Engineer: The target is a bacterial acylphosphatase: MSEGAIRRRVVVWGGVQGVGYRWSCAREAGRLGVTGRVRNLGSGEVEIVAEGPRDAVESLVAWARHGPARAEVRGVDVTEEEPRGAIGFRVDS

The starting design is a 93-residue minibinder: SYRYVMYLLELLRKGIDADRAADELIKLIKGAYPDTLQDIAEKAKAFPSKEHKIRILKALIAESAKYVDNEEAPYYKIIYDQFKAQLARVLAE

How does it sit on the target?

Analyst: Every structure and binding outcome here is computed, and none is measured. Binder helix 3 lies against target R22 and W23. Binder D35 hydrogen-bonds to their backbone, D35 and D39 form salt bridges with R22, and P34 rests on W23. Further along, binder Q38 hydrogen-bonds to the backbone of target V91, and E42 touches target S93.

Binder Y2 and Y33 cover the target loop from Q17 to G20, with Y33 also hydrogen-bonding to target R70. Binder A73 meets target W23, and binder Y75 lies against both W23 and V91.

Engineer: True or false: the binder's Y75A variant is predicted to bind less tightly than the start.

Analyst: False; it is predicted to bind more tightly and becomes the reference, the best design so far and the base for further replacements. In helix 5, alanine gives up target V91 but keeps W23, which gains contacts with binder I78 and I79 and a hydrogen bond from Q38. The bulky tyrosine probably keeps those neighbors from closing around the tryptophan.

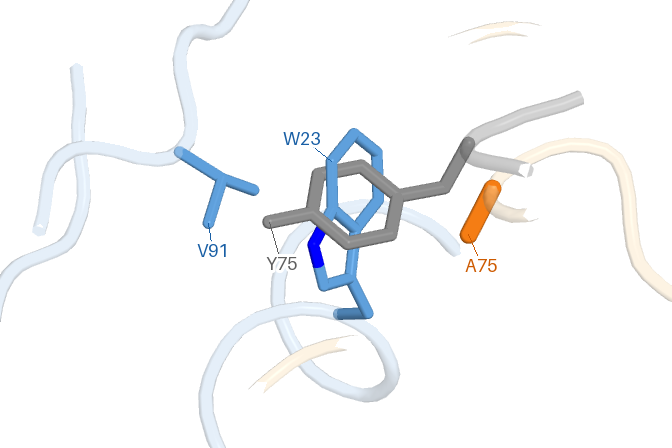
Y75A beside target W23 and V91, with the old side chain gray, the new one orange and target residues blue. These views use one predicted model apiece and draw its polar contacts as dashes; some don't hold up in repeat predictions, and the text doesn't count them.

Engineer: Compared with the reference, does I78G improve binding?

Analyst: No, predicted binding declines. Isoleucine lies against target W23, whereas glycine makes no lasting contact, and binder Q38 loses its hydrogen bond to W23 too. The isoleucine may help hold that ring in position.

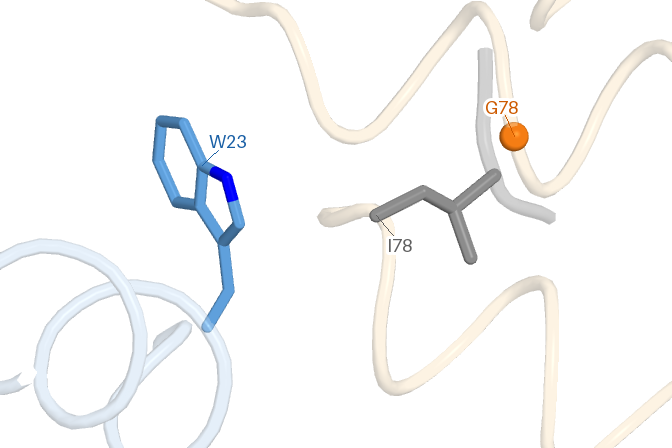
I78G beside target W23.

Engineer: Does A75S make the association less stable?

Analyst: Yes, the modelled association is far less stable. Serine touches target W23 just as alanine does, so the contacts don't explain it. Possibly a hydroxyl is costly to bury there, or serine supports the helix less well.

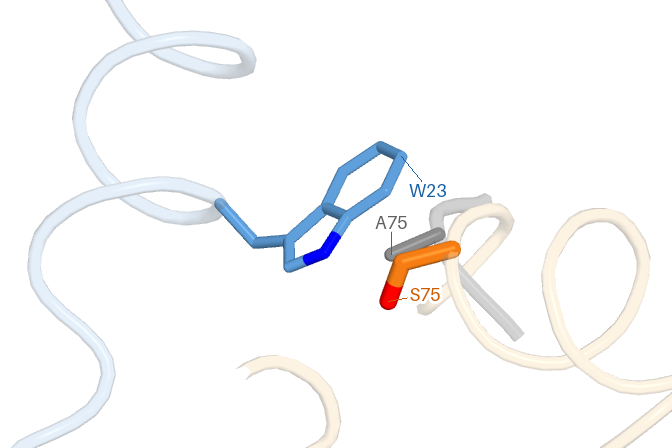
A75S beside target W23.

Engineer: I'm deciding whether to order L91E. Does it bind better or worse than the reference?

Analyst: Neither; predicted binding is about the same, so the reference keeps leucine. Binder position 91 is in helix 5, and neither side chain makes steady contact with the target.

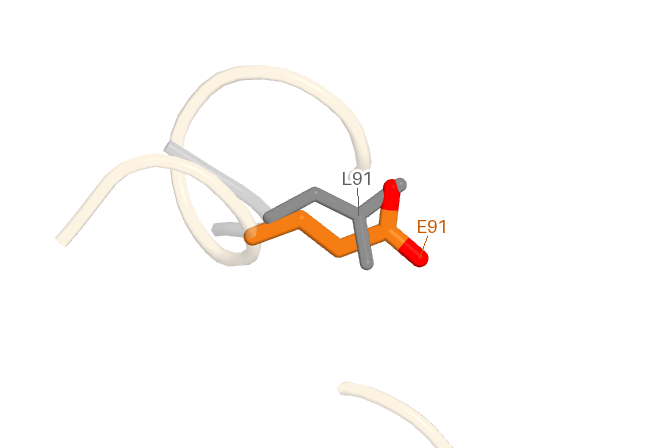
L91E, with no target residue close enough to draw.

Engineer: True or false: Q38T binds less tightly than the reference.

Analyst: True, it is predicted to bind far less tightly. Glutamine lies against target W23 and hydrogen-bonds to it, while the threonine variant cannot be placed reliably on the target. Threonine is polar too, but probably too short to reach.

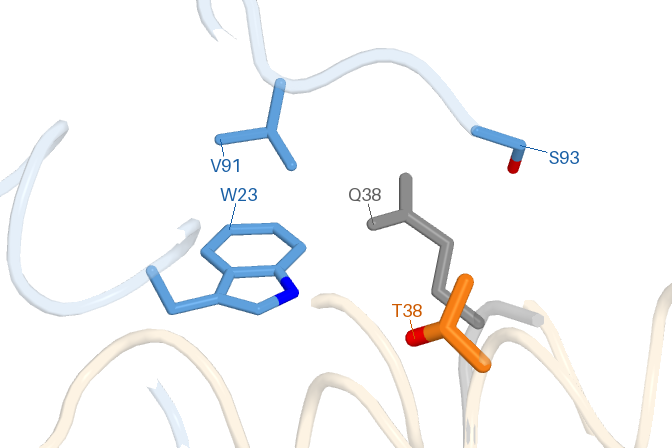
Q38T with target W23, V91 and S93.

Engineer: Does Y2T improve on the reference's binding?

Analyst: No, predicted binding falls steeply. From helix 1, tyrosine covers target Q17 and G18 and, in the reference, hydrogen-bonds to target N40. With threonine, no dependable arrangement emerges. It keeps a hydroxyl, but presumably cannot replace the ring's surface and reach.

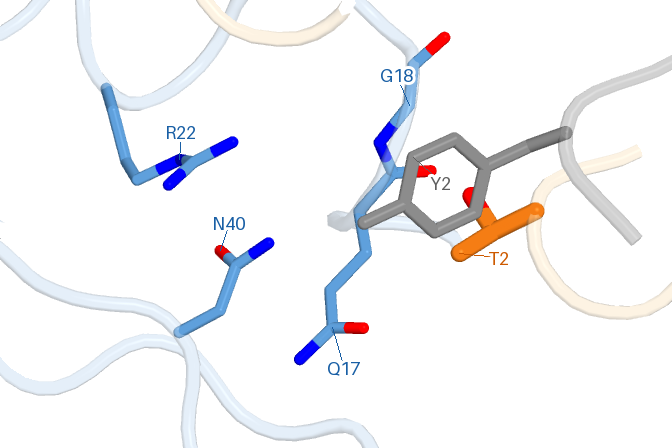
Y2T with target Q17, G18, R22 and N40.

Engineer: Does Y2D make the association less stable?

Analyst: Yes, far less stable in the prediction. Tyrosine's contacts with target Q17, G18 and N40 give way to an uncertain placement. Although target R22 is nearby, a small negative side chain seems no substitute for the aromatic ring.

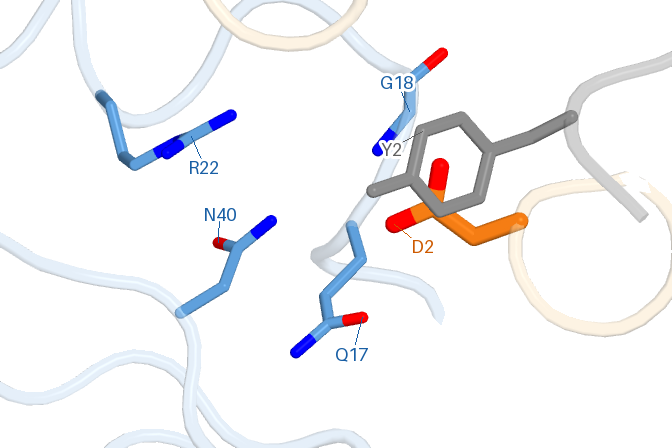
Y2D with target Q17, G18, R22 and N40.

Engineer: If I order Q38M, should I expect better or worse binding?

Analyst: Much worse, by the prediction, and the binder has no clear position on the target. Methionine roughly matches glutamine's length but lacks the amide that hydrogen-bonds to target W23, which suggests that reach alone is insufficient.

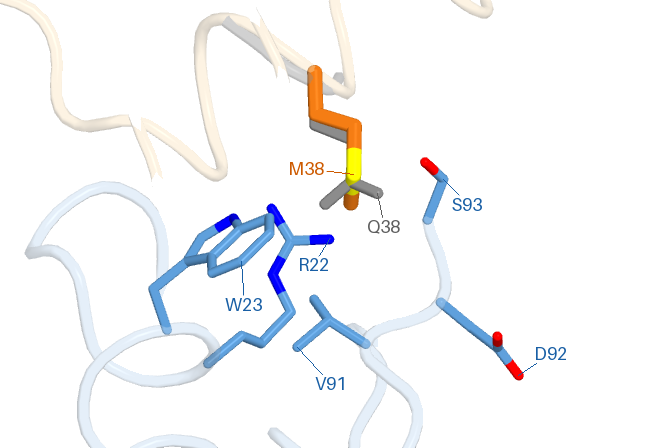
Q38M with target R22, W23, V91, D92 and S93.

Engineer: True or false: Q38W binds less tightly than the reference.

Analyst: True; computed binding is far weaker, with no trustworthy complex to inspect. A large, rigid ring may not fit where glutamine meets target W23. Together with threonine and methionine, it points to a need for both glutamine's shape and its amide.

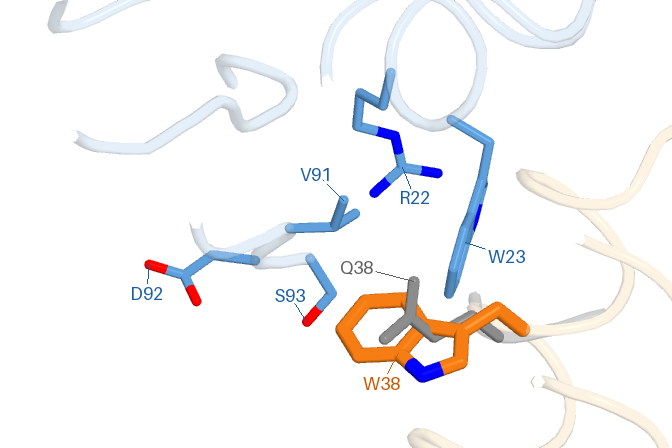
Q38W with target R22, W23, V91, D92 and S93.

Engineer: Is binding improved with E42K?

Analyst: No, predicted binding declines sharply. Glutamate touches target S93, while the lysine variant has no reliable placement. That contact alone explains little, but S93 ends the target chain and R22 meets the same binder helix, so reversing the charge may upset the local electrostatics.

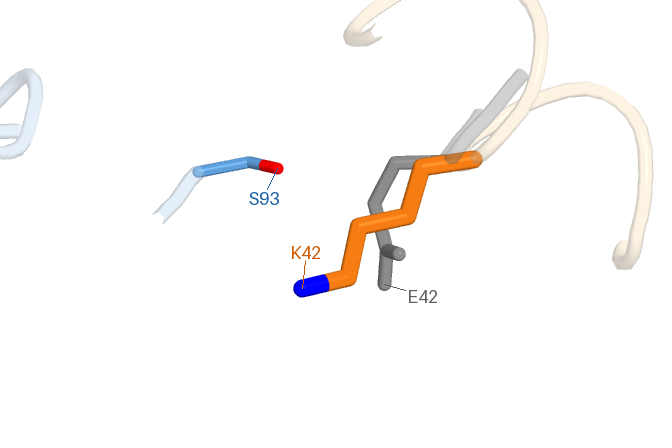
E42K beside target S93.

Engineer: Does E72A make the association less stable?

Analyst: No, modelled stability is about the same, and the reference keeps glutamate. This binder loop residue hydrogen-bonds to target R27 through its backbone. Alanine preserves that bond, which is probably why the side chain matters little.

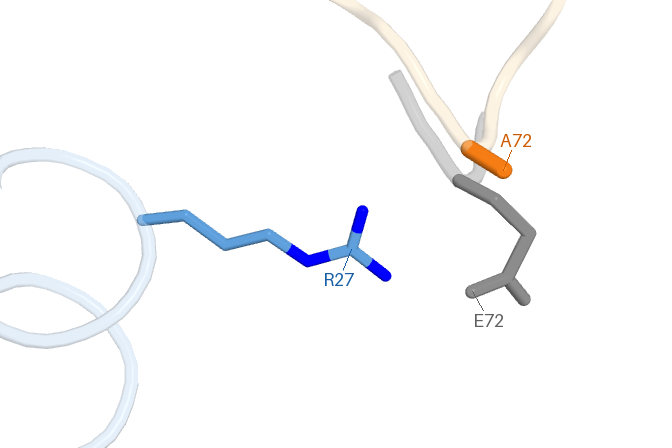
E72A beside target R27.

Engineer: I'm considering ordering D39E. Does it bind better or worse?

Analyst: Worse; predicted binding drops a long way. Aspartate forms a salt bridge with target R22, but with glutamate the binder's position is uncertain. The charge is unchanged, so the extra methylene likely spoils the geometry of the pairing.

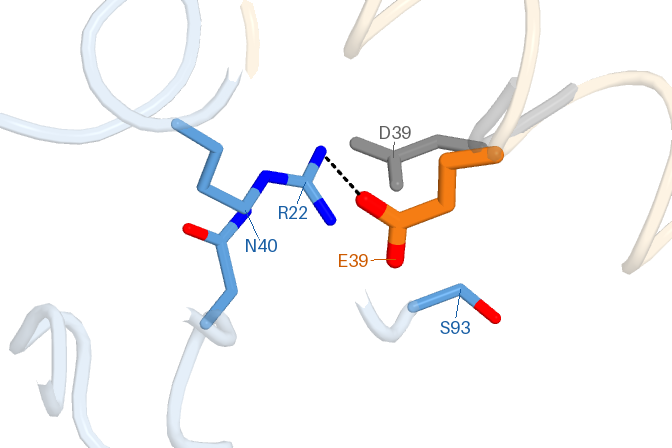
D39E with target R22, N40 and S93.

Engineer: True or false: Y33E binds less tightly than the reference.

Analyst: True, it is predicted to bind less tightly. This loop tyrosine covers target G18, V19 and G20. Glutamate loses G18, keeps the others and forms a salt bridge with target R70, while binder D35 gains a hydrogen bond to the backbone of target Y21. Those polar gains apparently don't repay the loss of a flat ring against a glycine-rich loop.

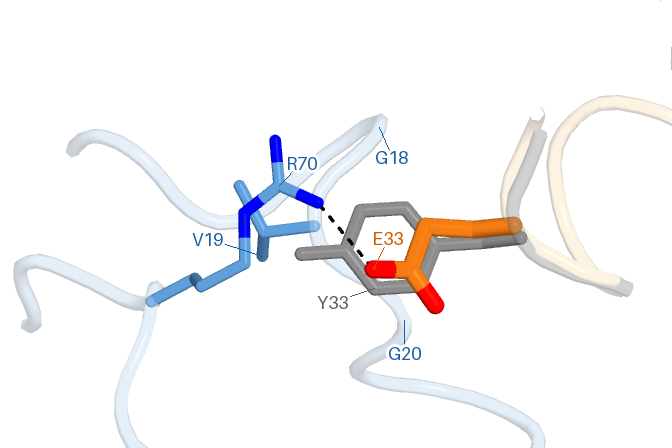
Y33E with target G18, V19, G20 and R70.

Engineer: Against the reference, does A73E improve binding?

Analyst: Yes, predicted binding improves, and this variant, which retains Y75A, becomes the reference. Neither the alanine in the previous reference nor the new glutamate holds a steady target contact, so the contacts don't explain the gain. One possibility is attraction to target R27, which lies beside this binder loop.

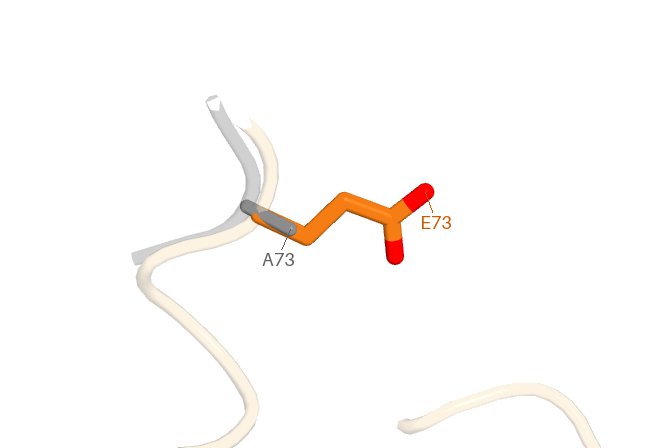
A73E, with no target residue close enough to draw.

Engineer: Does D35L make the association less stable?

Analyst: Yes, the computed association is far less stable, with no convincing bound arrangement. Aspartate nestles against target G20, R22 and W23, hydrogen-bonds to the backbone of the latter two and pairs with R22's charge. It appears to cap the start of a target helix, where backbone NH groups need partners. Leucine's side chain offers neither an acceptor nor a charge.

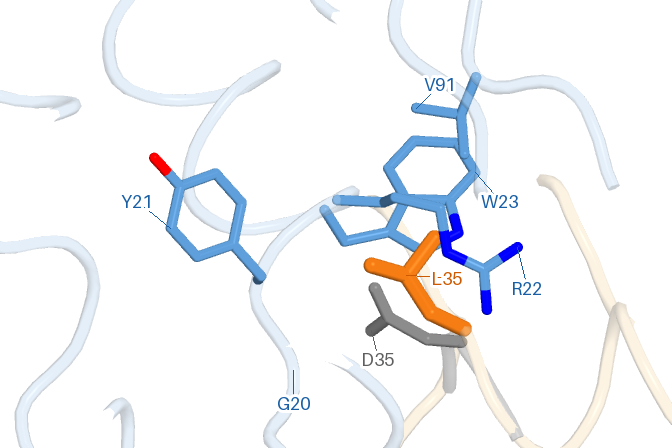
D35L laid onto the earlier design's pose, with target G20, Y21, R22, W23 and V91.

Engineer: I'm deciding whether to order I79L. Better or worse than the reference?

Analyst: Better; predicted binding improves, and the replacement is carried forward. Both side chains lie against target W23 from helix 5, so the contacts don't distinguish them. Leucine may fit the ring more comfortably, and it generally favors helices more than isoleucine does.

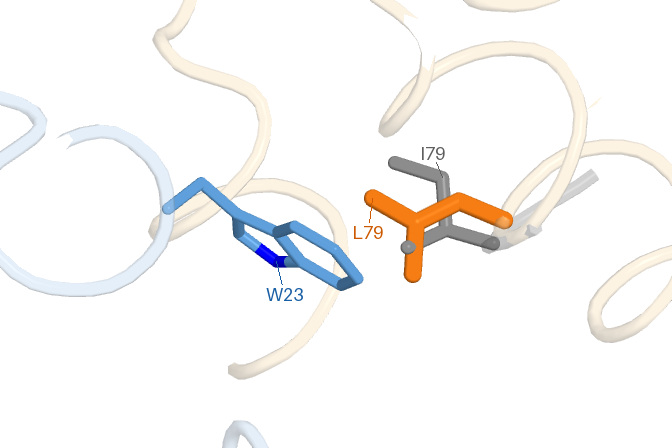
I79L beside target W23.

Engineer: Which design is best overall?

Analyst: The one carrying Y75A, A73E and I79L, which is predicted to bind far better than the start: SYRYVMYLLELLRKGIDADRAADELIKLIKGAYPDTLQDIAEKAKAFPSKEHKIRILKALIAESAKYVDNEEEPAYKILYDQFKAQLARVLAE

Its interface is modelled with confidence. Here binder E73 forms a salt bridge with target R27, binder Q38 hydrogen-bonds to both target W23 and the V91 backbone, and binder D35 bonds to the backbone of target Y21, R22 and W23.

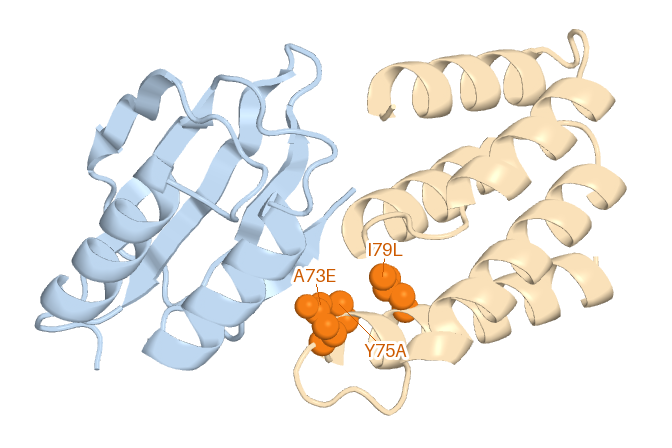
The whole final complex, with the target pale blue, the binder pale orange and side chains that differ from the start as orange spheres.

Engineer: What does this target want from a binder?

Analyst: The predictions favor a close fit around target R22 and W23. On binder helix 3, that means short acidic side chains at D35 and D39, glutamine's amide at 38, and glutamate over lysine at 42. On helix 5, they favor a nonpolar cradle for W23, with a small alanine at 75, isoleucine at 78 and leucine at 79. Binder tyrosines at 2 and 33 suit the target loop from Q17 to G20, and glutamate at 73 suits the region around target R27.

In the binder, the predictions argue against trading those tyrosines for smaller polar or acidic residues, putting tyrosine or serine at 75, stripping the side chain from 78, or disturbing the polar residues that helix 3 presents to the target, even with a replacement as mild as D39E. Binder positions 72 and 91 look more tolerant, though each is judged on a single replacement.